Mutating a nanobody against a VRR-NUC domain protein

The target was a VRR-NUC domain-containing protein from Pseudomonadota: MMTVEKDIEKYLIKRAKEIGALVRKCQWVGHNHCPDRILMLPHMTLWVEVKAPKQKPRAGQQREHERMRQHGQWVTVVASRADVDCLIAKLNDSES

The starting binder was a nanobody: EVQLVESGGGLVQAGGSLRLSCVASGITDFRGWSAWYRQPPGNERDWVATIYRGLTQYADSVKGRFTVSRDNAKNTLYLQMNSLEPEDTATYYCWDRSHKIWGQGTLVTVSS

Predicted starting complex, target first:
């Protein structure tokens, strides 16, 4: 059985690969709250947390994400296939 | 020679708004990874906002109040600052990751 969160994550992986990203599942060793996936592109790397619809990162995740952003990381949250499509569109906005 | 020049700083009352500009020269493509930082008096430089193509992200302390944007035709990065608070007082710097270069900064003073 595939949860809604797993479906969104698989969709993220598919769409990210279509734009040439190397996608990996991530986990910290010795720390909590690592984002679910890292997307590596030639000119940037971003971290993606996947949530079920209408859910937000828990407080511990929010603190870790902010700490990561403060250290120059790009951290975003997707909670739907539409969120994934929006993210991909923004990454492909090379024409602007 | 690559240069970033910030402008638009000044004195503003709490609750007010300012728009900062960062103009790039000597760069053929100012559409990469760019950011705004700020250095409060007597403190270290803090990250404010980042832009890459269509993506933006913000420090929690400014989210909802500040907006970063870019005009590629003018090679200019903007920071729209609304609902300013005294703790926003700082010198604001533009940063371009590709060239690893800072601007000279523009001072924003928010009075209570």
């Amino acid at each position: 059985m595939m949860t809604v969160e797993k479906d969104i994550e698989k969709y993220l992986i598919k769409r990210a690969k279509e734009i040439g990203a190397l996608v990996r599942k991530c986990q910290w060793v010795g720390h909590n709250h690592c984002p679910d996936r890292i997307l590596m592109l030639p000119h940037m790397t971003l971290w993606v947390e996947v949530k079920a619809p209408k859910q937000k990162p828990r407080a511990g995740q929010q603190r870790e994400h902010e700490r990561m952003r403060q250290h120059g990381q790009w951290v975003t949250v997707v909670a739907s296939r539409a969120d994934v499509d929006c993210l991909i569109a923004k990454l492909n906005d090379s024409e602007s | 020679e690559v240069q970033l020049v910030e402008s638009g700083g000044g004195l503003v009352q709490a609750g007010g708004s300012l728009r900062l500009s960062c103009v790039a020269s000597g760069i053929t493509d100012f559409r990469g990874w760019s950011a705004w930082y700020r250095q409060p008096p007597g403190n270290e430089r803090d990250w404010v906002a980042t832009i890459y193509r269509g993506l933006t992200q913000y420090a929690d302390s400014v989210k909802g109040r500040f907006t970063v944007s870019r005009d590629n035709a003018k090679n200019t990065l903007y920071l729209q600052m609304n609902s300013l608070e005294p703790e926003d007082t700082a010198t604001y710097y533009c940063w371009d990751r590709s060239h690893k270069i800072w601007g000279q900064g523009t001072l924003v003073t928010v009075s209570s």

The site centered on the target's strand residues Met44, Trp74 and Val75. Around them lay helical residues, including Glu66, Arg69, Gln70, Leu87, Lys90 and Leu91, and a tail containing Asp93 and Ser94. The nanobody met this surface with its CDR1 and CDR2 loops and part of its framework. Residues are numbered sequentially along each chain, not by an antibody scheme. All structures and outcomes here were computed, and none was measured at the bench.

The first design carried Y52I in CDR2, where the binder's Tyr52 rested against the target's Met44 and Trp74. It was expected to be a much weaker binder than the start. No reliable complex emerged, perhaps because a short, branched side chain could not cover the same surface as a flat ring.

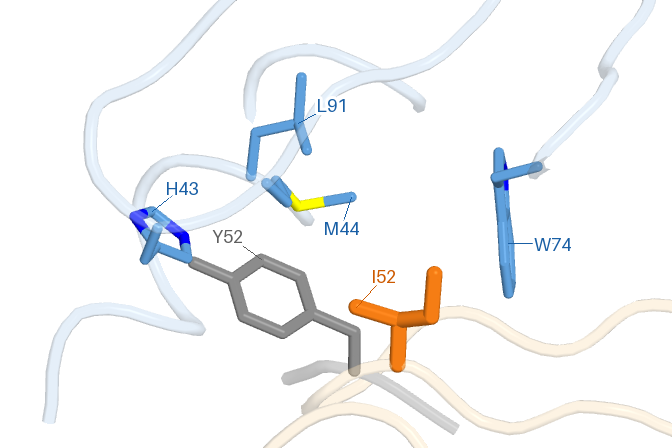
Y52I beside the target's Met44, Trp74 and Leu91, with the old side chain gray, the new one orange and target residues blue. The close-ups each come from a single predicted structure, whose polar contacts are dashed; the text counts only contacts that most of the models share.

T56V changed a CDR2 threonine that only grazed the target's Trp74. The mutation was predicted to be neutral and was not kept. Valine made the same marginal contact, suggesting that the threonine hydroxyl contributed little.

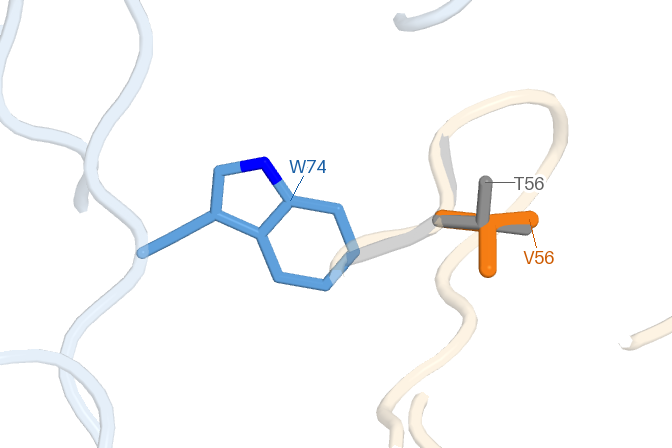
T56V near the target's Trp74.

Y52F removed the hydroxyl from the binder's ring lying on the target's Met44 and Trp74. The design came out about level in the prediction, so tyrosine stayed. Phenylalanine preserved the packing, which pointed to the ring as the useful part.

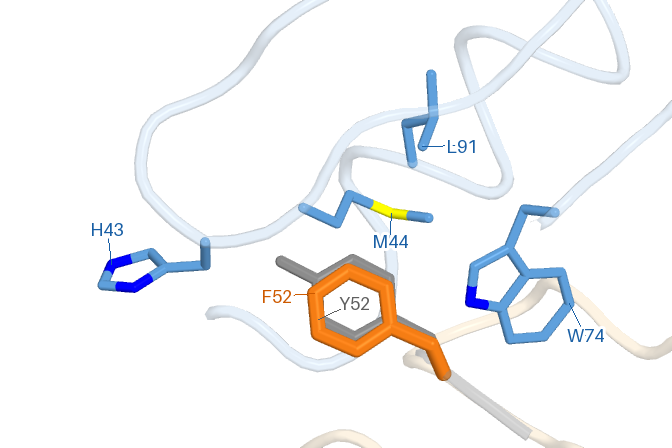
Y52F beside the target's Met44, Trp74 and Leu91.

In CDR1, R31Q replaced an arginine that hydrogen-bonded to the backbone of the target's Ser94. Predicted binding was essentially unchanged, and the starting design remained the reference. Glutamine merely brushed Ser94, so that hydrogen bond seemed dispensable in this design.

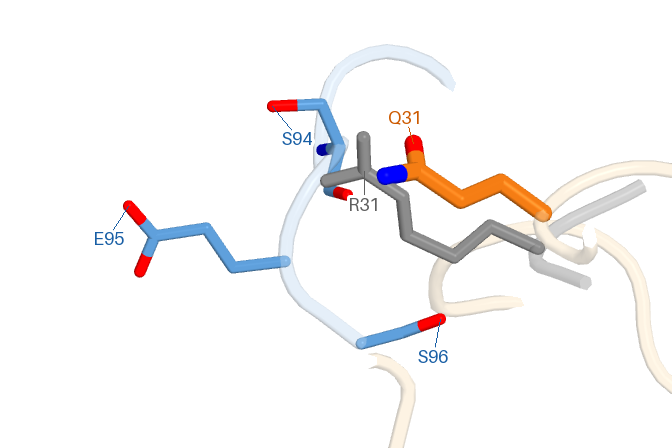
R31Q near the target's Ser94, Glu95 and Ser96.

G54P altered the CDR2 glycine whose backbone hydrogen-bonded to that of the target's Lys90. It was predicted to destabilize the complex severely. The binder had no dependable placement. Proline lacks an amide hydrogen and restricts the backbone, and either property could have disrupted the loop.

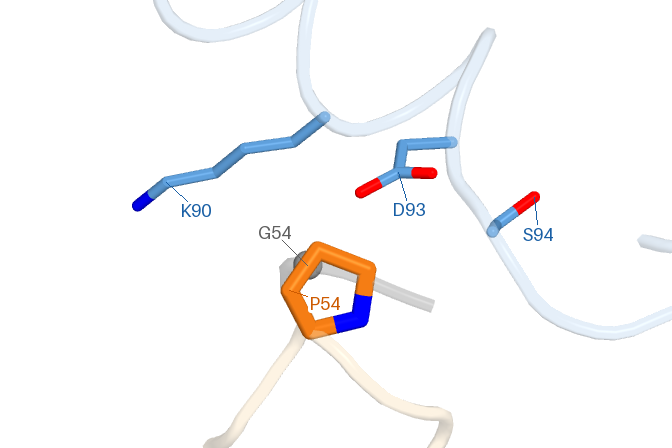
G54P beside the target's Lys90, Asp93 and Ser94.

G54L put leucine in place of the same glycine, opposite the target's Lys90. This was computed to be favorable and became the best design so far. Leu54 packed against Lys90, and the binder's Tyr52 gained contact with the target's Leu91, although the binder's Arg53 lost its hydrogen bond to the Leu91 backbone. The added nonpolar contact probably outweighed that loss. Bulk alone was therefore unlikely to explain the proline result.

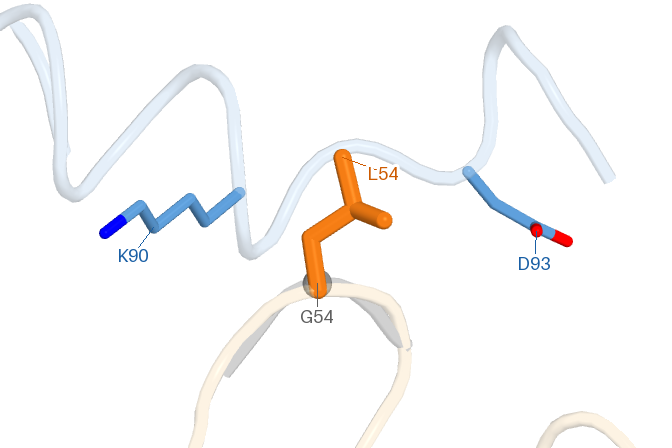
G54L beside the target's Lys90 and Asp93.

With Leu54 retained, A59K lengthened a CDR2 residue that lightly touched the target's Glu66 and Gln70. The design fell far behind in the prediction and gave no trustworthy arrangement of the chains. Lysine might in principle have paired with Glu66, but there may have been too little room for it.

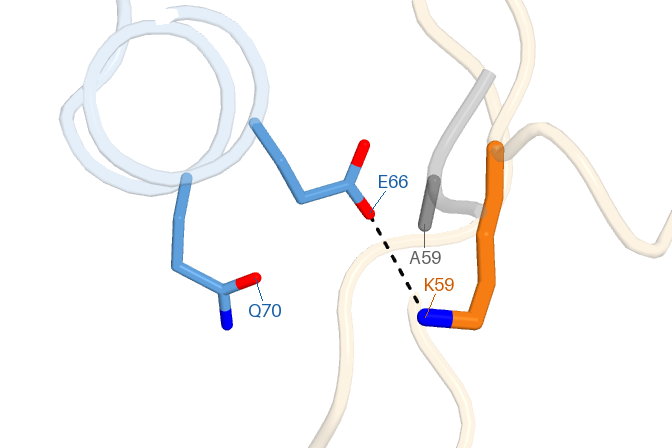
A59K near the target's Glu66 and Gln70.

Y52L replaced the binder's tyrosine, which now contacted the target's Met44, Trp74 and Leu91. It was predicted to be strongly deleterious, and no convincing complex formed. Taken with the isoleucine and phenylalanine results, this suggested that the position needed an aromatic ring and that hydrophobicity was not enough.

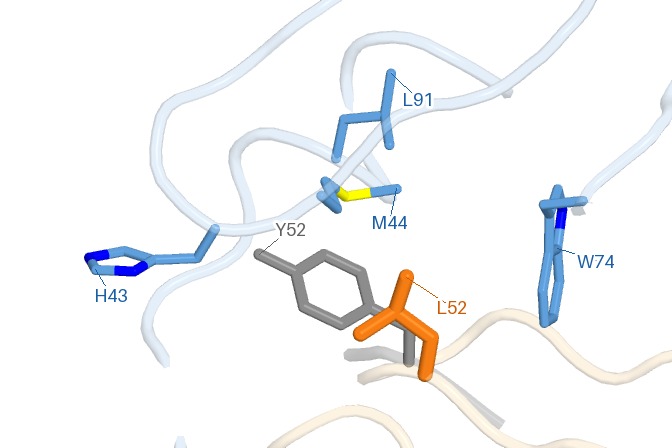
Y52L beside the target's Met44, Trp74 and Leu91.

W33E exchanged a CDR1 tryptophan, packed against the target's Trp74, for glutamate. The design was expected to be a much stronger binder and took over as the best design so far. Glu33 still packed on Trp74 and also hydrogen-bonded to it. A carboxylate can accept a hydrogen bond from an indole NH, so a specific polar partner probably suited this spot better than another bulky ring.

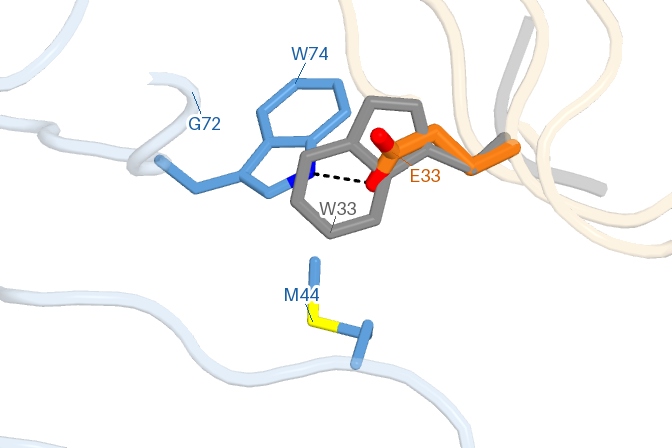
W33E beside the target's Met44, Gly72 and Trp74.

In the design carrying G54L+W33E, Q57E changed a CDR2 glutamine that lay against the target's Arg69 and Trp74 and hydrogen-bonded to the backbone of Gln73 and Val75. The mutation was computed to be highly unfavorable, leaving the binding mode unresolved. Glutamine can both donate and accept hydrogen bonds, whereas charged glutamate only accepts them. Losing the donor and placing a charge against the target's backbone probably cost more than nearby Arg69 could repay.

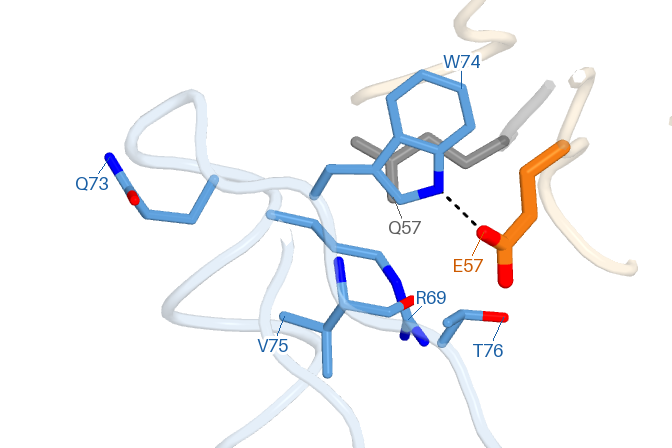
Q57E beside the target's Arg69, Gln73, Trp74 and Val75.

R53Y replaced a CDR2 arginine that by now packed on the target's Asp93 and formed a salt bridge with it. The design came out behind in the prediction. Tyrosine kept the packing but could not pair charges, a likely reason for the decline.

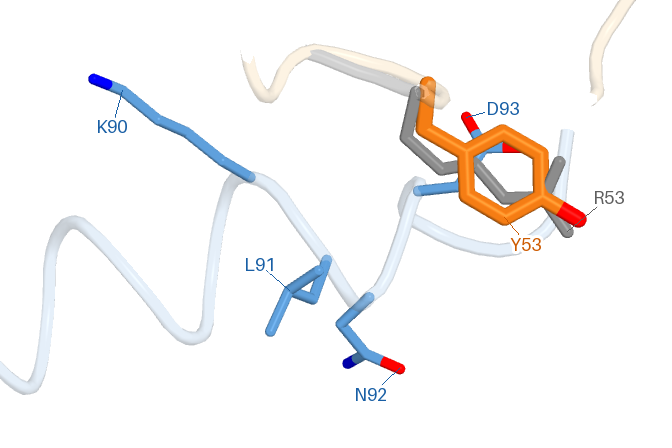
R53Y near the target's Lys90, Leu91 and Asp93.

L55T shortened the CDR2 leucine nestled among the target's Trp74, Leu87 and Lys90. A large loss of binding was predicted, with no well-defined complex. The smaller, more polar threonine probably left this hydrophobic patch poorly filled.

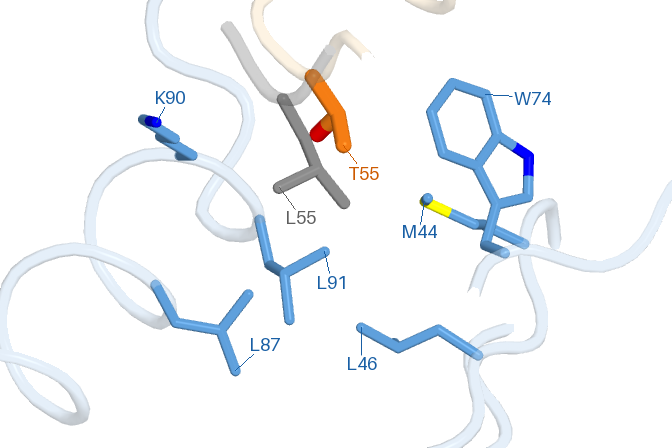
L55T among the target's Met44, Trp74, Leu87, Lys90 and Leu91.

Y58T replaced a CDR2 tyrosine that made only glancing contact with the target's Glu66. The mutation was predicted to be beneficial and joined G54L+W33E in the best design so far. Thr58 had no consistent contact with the target, so the contacts did not explain the gain.

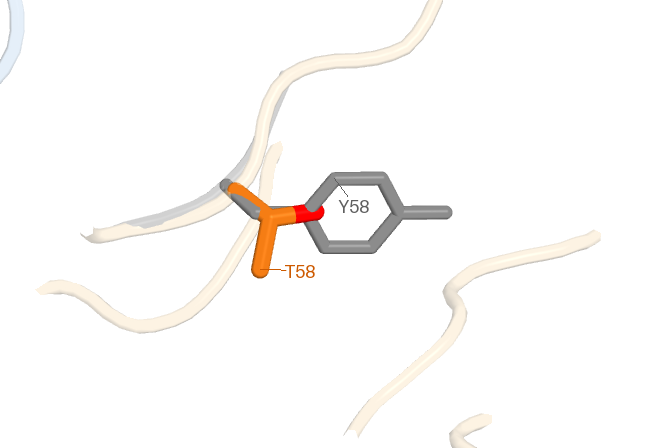
Y58T, with no target residue close enough to be drawn.

L55K put lysine in place of the binder's leucine against the target's Trp74, Leu87 and Lys90. It was expected to give a far weaker binder, and no credible docking was found. Lysine had the length that threonine lacked, but probably brought a charge into nonpolar surroundings, close to the like charge of Lys90.

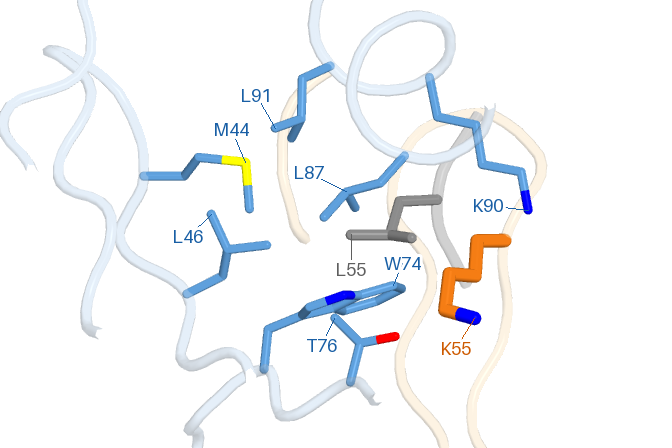
L55K among the target's Met44, Trp74, Leu87, Lys90 and Leu91.

R31I changed the CDR1 arginine, which at this stage formed a salt bridge with the target's Asp93, hydrogen-bonded to its backbone and lay against Ser94 and Glu95. The mutation was predicted to destabilize the complex and was discarded. Isoleucine made no lasting contact, and a nonpolar side chain was probably a poor match for this acidic tail. The neutral R31Q had retained polarity and was tested before the arginine engaged Asp93, so either difference could have mattered.

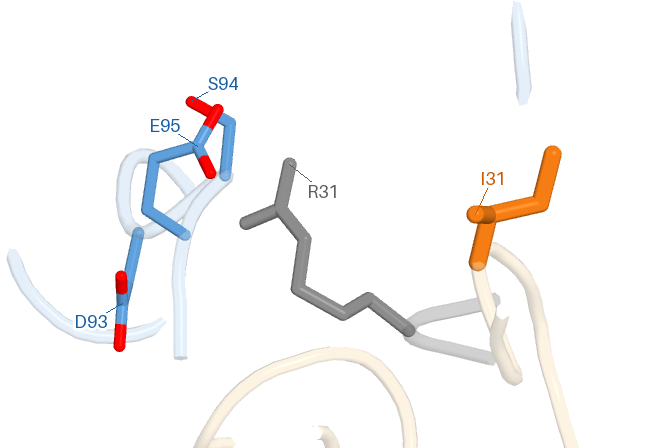
R31I near the target's Asp93, Ser94 and Glu95.

L55E substituted glutamate for the binder's leucine on the target's Trp74, Leu87 and Lys90. It was computed to be very unfavorable, and the placement of the binder became uncertain. Even a charge complementary to Lys90 did not serve. The simplest reading of the threonine, lysine and glutamate results was that the patch required a sizable nonpolar side chain.

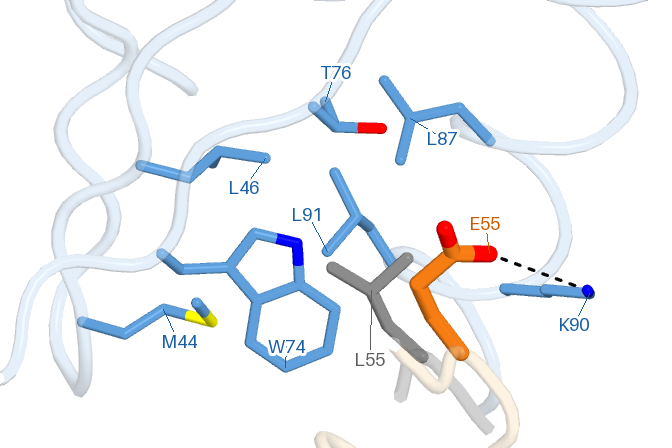
L55E among the target's Met44, Trp74, Leu87, Lys90 and Leu91.

The best design overall carried W33E+G54L+Y58T: EVQLVESGGGLVQAGGSLRLSCVASGITDFRGESAWYRQPPGNERDWVATIYRLLTQTADSVKGRFTVSRDNAKNTLYLQMNSLEPEDTATYYCWDRSHKIWGQGTLVTVSS

It was expected to be a much stronger binder than the start, and its interface was modelled with confidence. In that model, the binder's Leu54 both packed on the target's Lys90 and Asp93 and made the backbone hydrogen bond to Lys90 first seen with glycine.

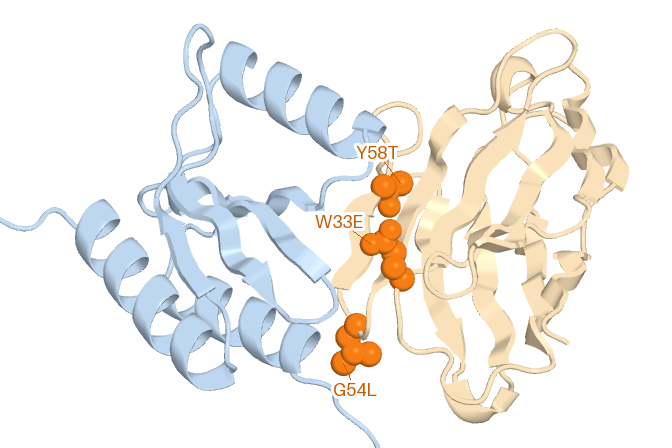
The final complex, with the target pale blue, the binder pale orange and the side chains that differ from the start shown as orange spheres.

The predictions favored a binder built around the target's Trp74, with an aromatic ring at binder position 52, leucine at 55, glutamate at 33 as a hydrogen-bond partner, and glutamine at 57 to bond with the neighboring backbone. Leucine at 54 added packing against the target's Lys90. Arginines at binder positions 31 and 53 suited the tail around the target's Asp93, although the Arg53 salt bridge was absent from the final model. Threonine was preferred to tyrosine at 58 for unclear reasons, and 56 accepted threonine or valine. The binder's Trp47, Thr50 and Asp60 also touched the target but were never varied. The changes most disfavored in the predictions were aliphatic residues at 52, proline at 54, polar or charged residues at 55, glutamate at 57 and lysine at 59.